The target is a bacterial protein containing a DUF2958 domain. Its binding site is a patch of strands rich in aromatic side chains, with nearby loops, a helix and several glutamates.

Target sequence: MKLLSDEQAEKLPPLYATENIATKDKIVKIKFFTPDSNWTWYAVEYDKNEKIFFGFVNGHYPEWGYFSLEELEQIKGPLGLHIERDIHFKEQPFGQIKELQ

The starting design is a 94-residue minibinder: MSELRRLAEELRDLLAEIAREYSRDGYESEALKAARRNVEALATGEPSPGIQSRNPLALAMSVYYNVKRAYEDYGSAMDEALELAREIIAVARQ

This is the structural model for those sequences.
């Protein structure tokens, strides 16, 4: 399965589009996760040319920042599993994501 | 040694000095900690433990984002760091 389809990429605002929106109110559009570990990526913005997201990464150190689609497509977890997109994740404000609370 | 790595090493040293000199009561802000993780990844080529990335442009942008946020905690002490962070983005895009 493609990690990000063209249709899904269209849903994401361009980089910096949410810079004036409070962190808790930024709309997370897409969630990626490691099926064989406990890392998650929450994507808020995306640049189609650079293939770079802006969002929140919950791993060793929870952190806002930028991450590459191409790197996500190549990452394998400890059991050799690729990162997946959570098809059940519904877009919502960052502050309302229950699994982060 | 590449220009990107040289600039990253310079910024890494500057952020370490800011952390040492300006952190209140020995506490370093989360934004400064994140910037230091990002710039360390750029300087060493190892993936960042926060964003799990080796991509130079993504790391450069993350450094800039977190340096800019650290301005709230450290004020004008971050001025030179912000200049270096912008330069790092420009070089990463080449």
């Amino acid at each position: 399965m493609k990690l990000l389809s063209d249709e899904q990429a269209e849903k994401l605002p361009p980089l910096y589009a949410t810079e004036n929106i409070a962190t808790k109110d930024k709309i997370v559009k897409i969630k990626f996760f490691t099926p064989d570990s406990n890392w998650t990526w929450y994507a808020v913005e995306y640049d189609k040319n650079e293939k770079i997201f802006f969002g929140f990464v919950n791993g060793h150190y929870p952190e806002w920042g930028y991450f590459s689609l191409e790197e996500l497509e190549q990452i394998k977890g400890p059991l050799g599993l690729h990162i997946e997109r959570d098809i059940h994740f519904k877009e919502q404000p960052f502050g309302q994501i229950k699994e982060l609370q | 040694m590449s220009e990107l790595r040289r600039l990253a090493e310079e910024l890494r040293d500057l952020l370490a000095e800011i952390a040492r000199e300006y952190s209140r009561d020995g506490y370093e802000s989360e934004a400064l900690k994140a910037a230091r993780r990002n710039v360390e990844a750029l300087a060493t080529g190892e993936p960042s433990p926060g964003i799990q990335s080796r991509n130079p442009l993504a790391l450069a942008m993350s450094v800039y984002y977190n340096v800019k946020r650290a301005y709230e905690d450290y004020g004008s002490a971050m001025d030179e760091a912000l200049e270096l962070a912008r330069e790092i983005i420009a070089v990463a895009r080449q």

All structures are computed, and each effect comes from comparing predicted interfaces rather than from measurement. Every swap is made in the binder, and each mutant is judged against the template, the best design so far.

## Position 66

How does Asn66→Phe rate: better binder, worse binder, or equivalent? It is predicted to be worse. Binder Asn66 only grazes target Glu63 and Trp64. The ring packs against both, but binder Ala34 loses contact with Glu63, so bulk here may crowd that glutamate.

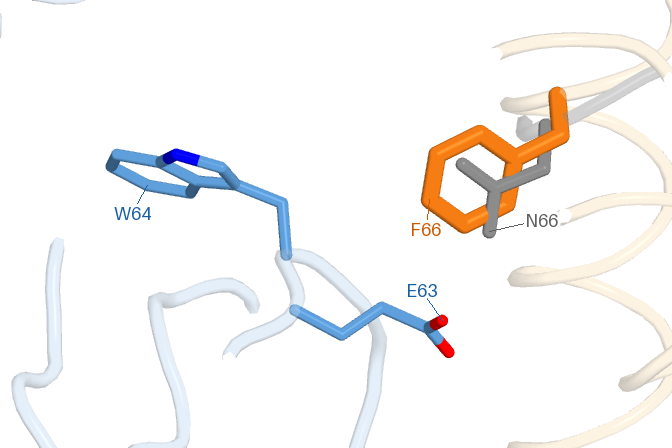
Asn66→Phe beside target Glu63 and Trp64, with the old side chain gray, the new one orange and target residues blue. Only one of the repeated predictions is pictured each time, with dashes for its possible hydrogen bonds; the description keeps to bonds found in a majority of the models.

## Positions 51 and 65

Is it true that Ile51→Tyr/Tyr65→Met would leave binding unaffected? No, predicted binding drops. Binder Tyr51 keeps target Val57 and Glu63 and adds Trp39, while binder Met65 still meets target Phe54, Trp64 and Tyr66. Binder Ala34 loses target Glu63. Methionine may fit that aromatic patch less well than a ring, though either swap could be responsible.

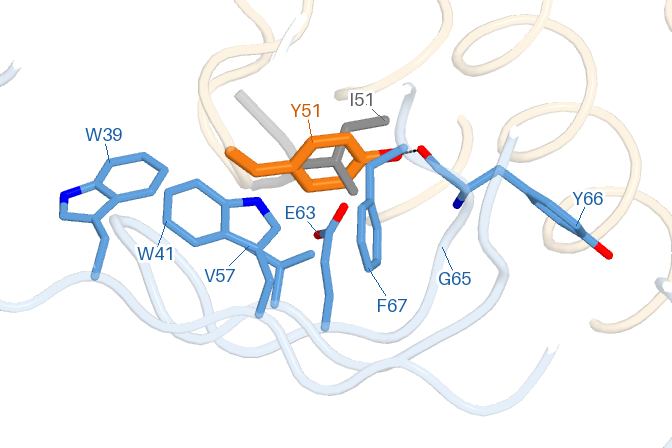
Ile51→Tyr with target Trp39, Val57 and Glu63.

## Positions 37 and 65

Would Arg37→Leu/Tyr65→Met help or hurt the interaction? It hurts the modelled interaction badly. Binder Arg37 rests against target Tyr61 and forms a salt bridge with Glu63; leucine does neither. Binder Met65 misses target Trp64, and binder Ala34 and Pro49 also lose contacts. Weakening two parts of the interface together probably explains the large drop.

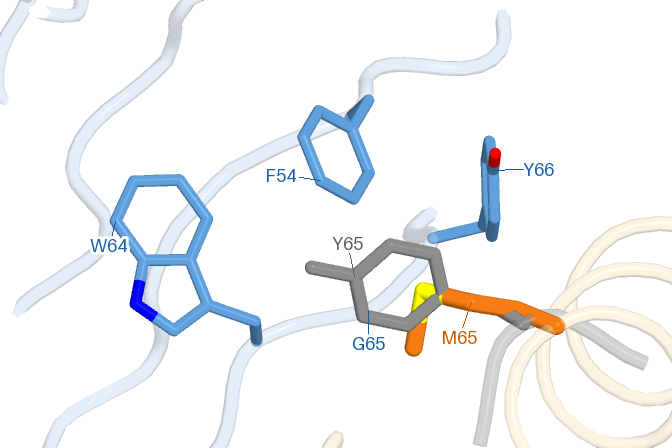
Tyr65→Met with target Phe54, Trp64 and Tyr66.

## Alanine at 37

Does Arg37→Ala make this a weaker binder? Yes, it is predicted to be weaker. Alanine gives up the salt bridge to target Glu63 and hardly reaches Tyr61. No other contacts change, which suggests that arginine's charge, reach or both matter here.

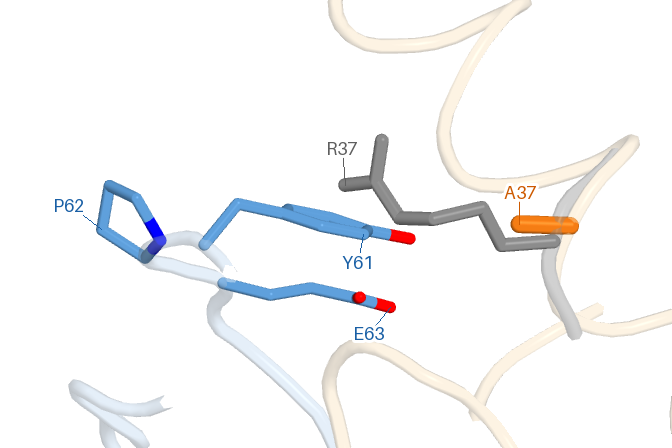
Arg37→Ala with target Tyr61, Pro62 and Glu63.

## Positions 34 and 65

Does Ala34→Ile/Tyr65→Gln compromise recognition of the target? Yes, predicted recognition suffers severely. Binder Ile34 lacks alanine's contact with target Glu63. Binder Gln65 leaves target Trp64 and merely brushes Phe54 and Tyr66. A polar amide is probably a poor substitute for a ring among aromatics, although the two effects cannot be separated.

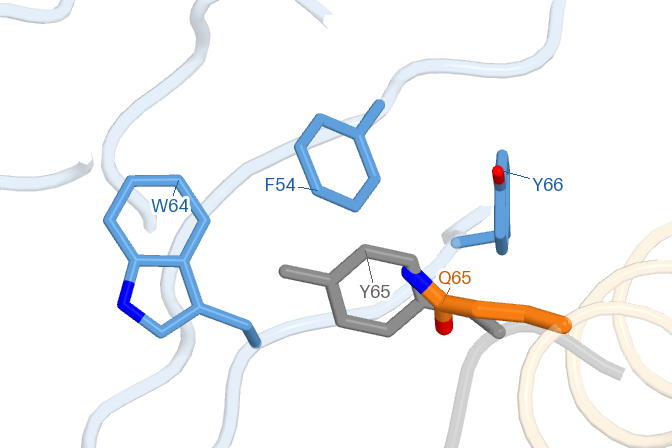
Tyr65→Gln with target Phe54, Trp64 and Tyr66.

## Tryptophan at 65

Is the Tyr65→Trp mutant better, worse, or equivalent? It is equivalent in the prediction, so the template stays. Tryptophan keeps target Phe54, Trp64 and Tyr66 and adds Thr23. However, binder Ala58 loses target Phe67, and binder Met61 loses target Ile52. The patch appears to accept a larger ring, with gains and losses cancelling.

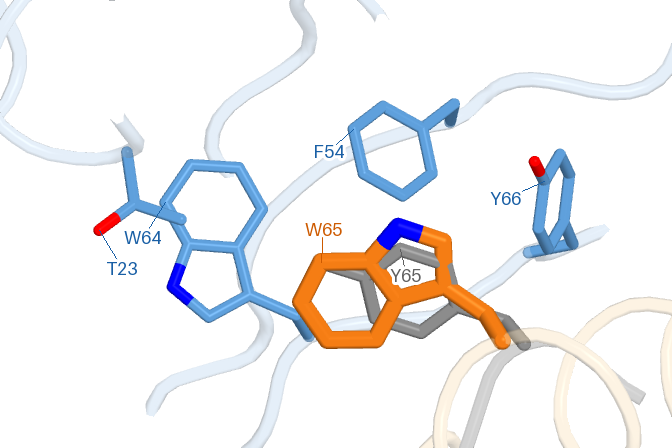
Tyr65→Trp with target Thr23, Phe54, Trp64 and Tyr66.

## Position 54

Is it true that Arg54→Lys would leave binding unaffected? Yes, computed binding is essentially unchanged. Both residues make a backbone hydrogen bond with target Glu71, which probably depends little on the side chain.

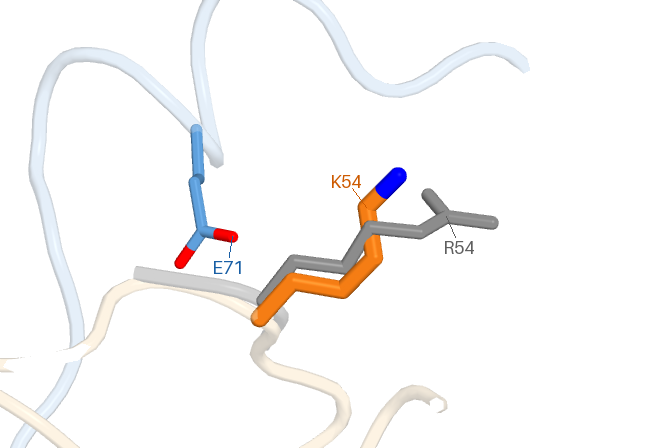
Arg54→Lys with target Glu71.

## Tyrosine at 37

Would Arg37→Tyr help or hurt the interaction? It is expected to hurt. The ring preserves packing against target Tyr61 but cannot form the salt bridge to Glu63. Binder Glu30 gains a hydrogen bond to target Tyr61, while binder Pro49 and Ala58 lose target Tyr61 and Phe67, respectively. Packing seems unable to replace the positive charge.

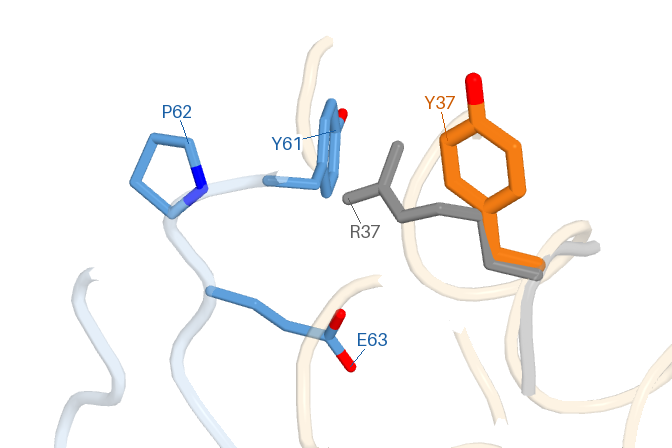
Arg37→Tyr with target Tyr61, Pro62 and Glu63.

## Positions 55 and 61

Might Asn55→Tyr/Met61→Trp make a weaker binder? Yes, a far weaker one by prediction. In the template, binder Asn55 contacts target Ser68 and Glu71, and binder Met61 lies against target Ile52 and Tyr66. The mutant cannot be placed reliably on the target, so its contacts are unknown. One or both rings may be too bulky.

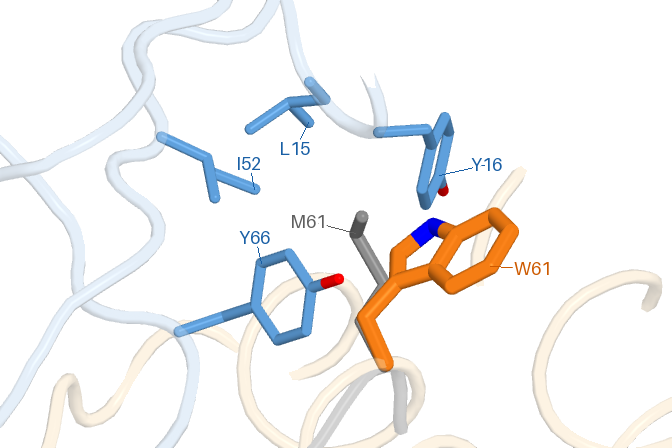
Met61→Trp, laid onto the template's pose, with target Leu15, Tyr16, Ile52 and Tyr66.

## Positions 37 and 58

Does Arg37→Tyr/Ala58→Tyr compromise recognition? Yes, modelled recognition is much poorer. The salt bridge to target Glu63 disappears again. Binder Tyr58 trades alanine's packing against target Tyr66 and Phe67 for contact with Ile52 and a hydrogen bond to Glu50. The binder shifts, its loop losing contacts with target Tyr61, Val57 and Ser68. Since Arg37→Tyr alone costs less, Tyr58 probably adds to the damage.

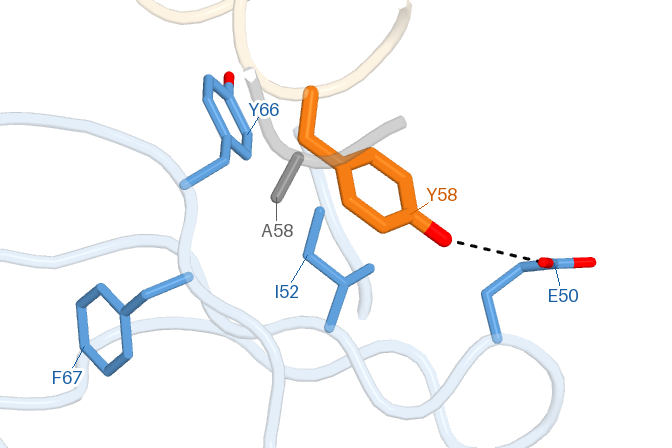
Ala58→Tyr with target Glu50, Ile52, Tyr66 and Phe67.

## Position 53

Does Ser53→Thr give a better, worse, or equivalent binder? An equivalent one is predicted. Threonine keeps the hydrogen bond to target Glu71 and adds packing against Phe67. Losses elsewhere, including binder Asn38's hydrogen bond to target Glu63, may offset that gain.

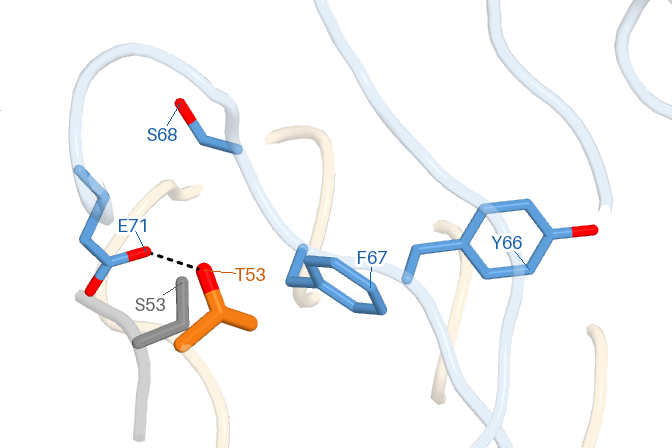
Ser53→Thr with target Phe67 and Glu71.

## Tryptophan at 58

Is it true that Ala58→Trp would leave binding unaffected? Yes, predicted binding is about the same. Tryptophan keeps target Tyr66, leaves Phe67 and reaches Leu15, Glu50 and Ile52. The binder's loop gains hydrogen bonds to target Glu63 and the Tyr66 backbone, but loses contacts with Trp39, Ser68 and Glu71. The exchange appears roughly even.

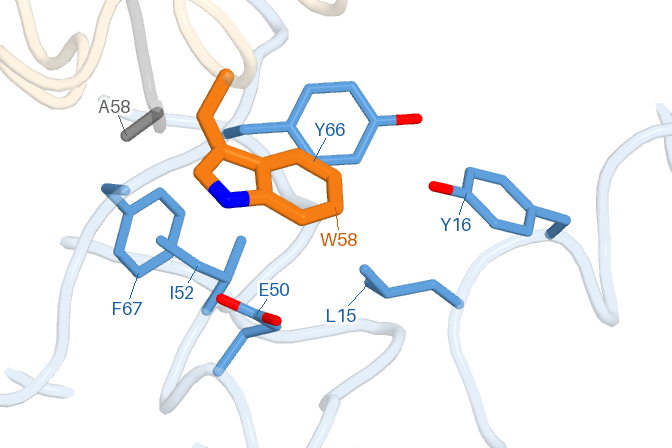
Ala58→Trp with target Leu15, Glu50, Ile52 and Tyr66.

## Leucine at 61

Would Met61→Leu help or hurt the interaction? It is predicted to help, and this mutant becomes the template. In the binder's third helix, leucine keeps methionine's contact with target Tyr66 but not with Ile52. The contacts do not explain the gain; perhaps a less flexible hydrophobic side chain settles more readily against the ring.

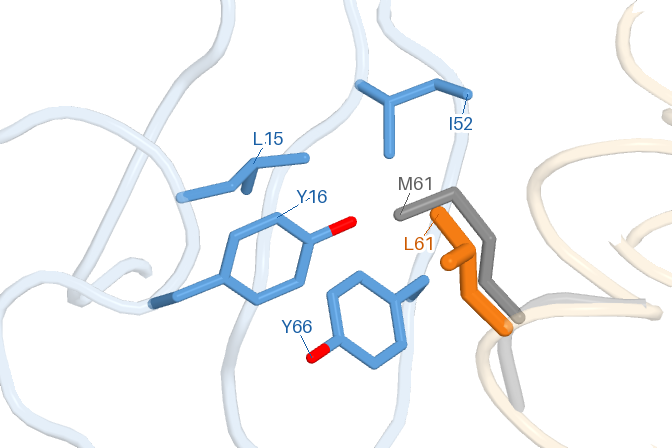
Met61→Leu with target Ile52 and Tyr66.

## Positions 38 and 65

Could you say whether Asn38→His/Tyr65→Ile weakens the binder? Yes, computed binding is weaker. Binder His38 loses the hydrogen bond to target Glu63. Binder Ile65 touches only target Tyr66, whereas the template's tyrosine lies against target Phe54 and Trp64. Either loss could account for the drop, and loop contacts also rearrange.

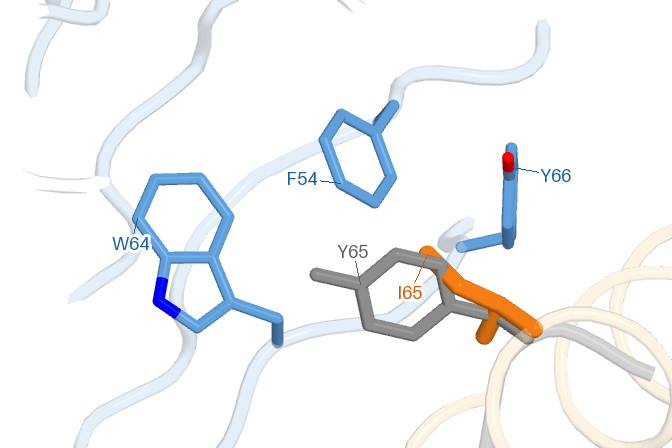
Tyr65→Ile with target Phe54, Trp64 and Tyr66.

## Position 25

Does Asp25→Gly compromise recognition? No, predicted recognition is unaffected, and the template stays. Neither residue at this loop position makes lasting contact with the target. Binder Asn66 gains a hydrogen bond to the backbone of target Trp64, without evident benefit.

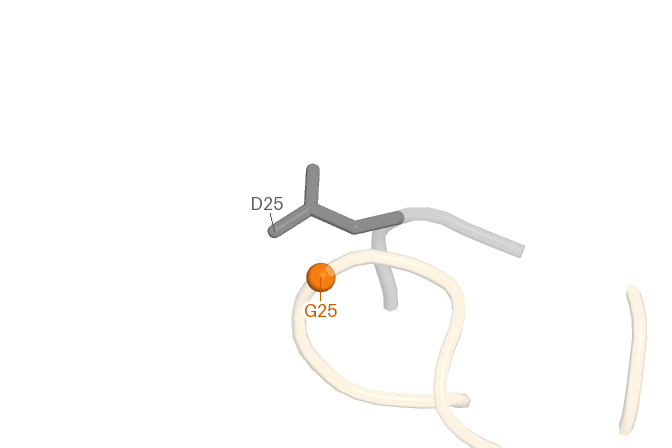
Asp25→Gly, with no target residue close enough to be drawn.

## Position 66 revisited

With Leu61 in the template, is Asn66→Phe better, worse, or equivalent? It is predicted to be far worse. The ring presses on target Glu63, which asparagine only skimmed, and that glutamate loses binder Ala34 and Asn38 as partners. A new salt bridge from binder Lys68 to target Glu19 does not compensate. Crowding around Glu63 is again a plausible cause.

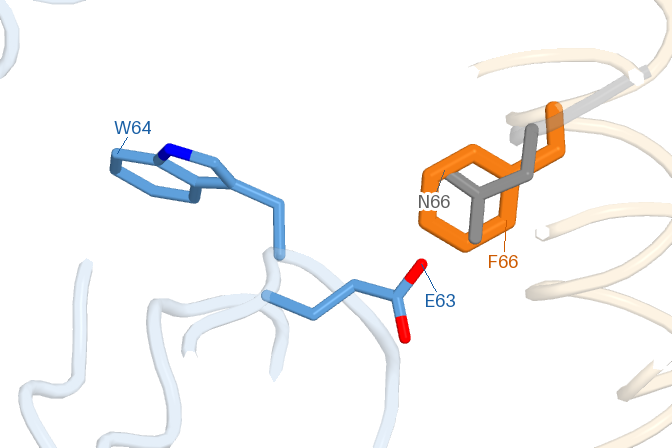
Asn66→Phe with target Glu63 and Trp64.

## Histidine at 55

Is it true that Asn55→His would leave binding unaffected? Yes, modelled binding hardly moves, and the swap is not kept. Histidine retains the packing against target Ser68 and the backbone hydrogen bond with Glu71. Its added contact with target Ile52 seems to count for little.

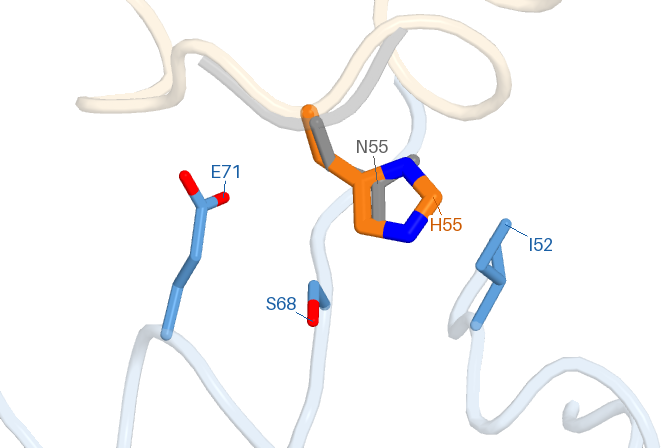
Asn55→His with target Ile52, Ser68 and Glu71.

## Positions 52 and 62

Would Gln52→Leu/Ser62→Thr help or hurt the interaction? It helps in the prediction, and both swaps enter the template. Binder Gln52 touched only target Trp39, while leucine also reaches Trp41 and Ile75. Binder Thr62 keeps serine's hydrogen bond to the backbone of target Tyr66 and adds packing against target Gly65. The extra nonpolar contact probably outweighs binder Ala34's loss of target Glu63, but neither swap can be credited alone.

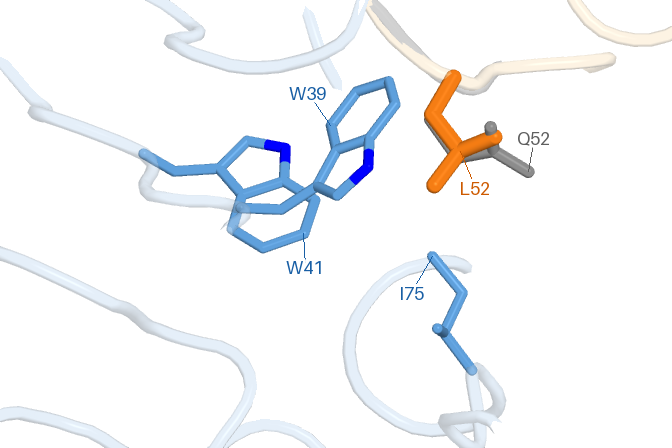
Gln52→Leu with target Trp39, Trp41 and Ile75.

## The design and its target

The best design overall carries Gln52→Leu/Met61→Leu/Ser62→Thr. It is predicted to bind far better than the start, with a confidently modelled interface.

Its sequence: MSELRRLAEELRDLLAEIAREYSRDGYESEALKAARRNVEALATGEPSPGILSRNPLALALTVYYNVKRAYEDYGSAMDEALELAREIIAVARQ

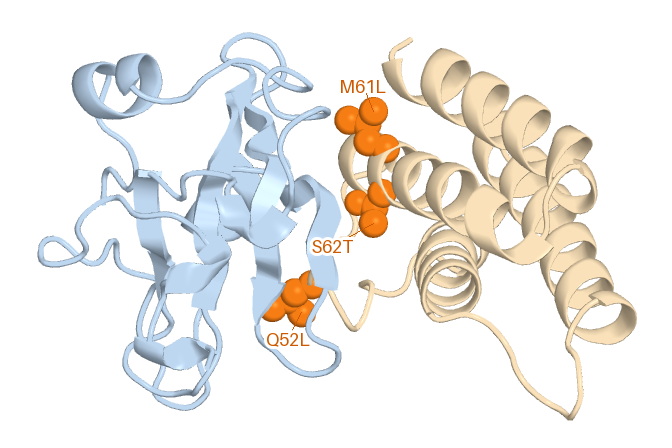
The whole final complex, with the target pale blue, the binder pale orange and side chains that differ from the start as orange spheres.

The predictions favor a binder that covers this target's aromatic surface and gives its glutamates polar partners. In the binder's second helix, that means positively charged Arg37 and hydrogen-bonding Asn38 facing target Glu63. In the loop, it means hydrophobic Ile51 against target Val57, Leu52 against target Trp39, Trp41 and Ile75, and serine or threonine at 53 for target Glu71. Binder positions 54 and 55 make backbone hydrogen bonds and tolerate lysine and histidine, respectively.

In the third helix, the predictions favor leucine at 61 against target Ile52 and Tyr66, a small hydroxyl side chain at 62 for the target's backbone, and tyrosine or tryptophan at 65 against target Phe54 and Trp64. Alanine suffices at 58, though tryptophan is tolerated. They disfavor removing the charge at 37, placing phenylalanine at 66, and pairing large rings at 55 and 61. Losing the ring at 65 also looks costly, although it always comes with a second swap.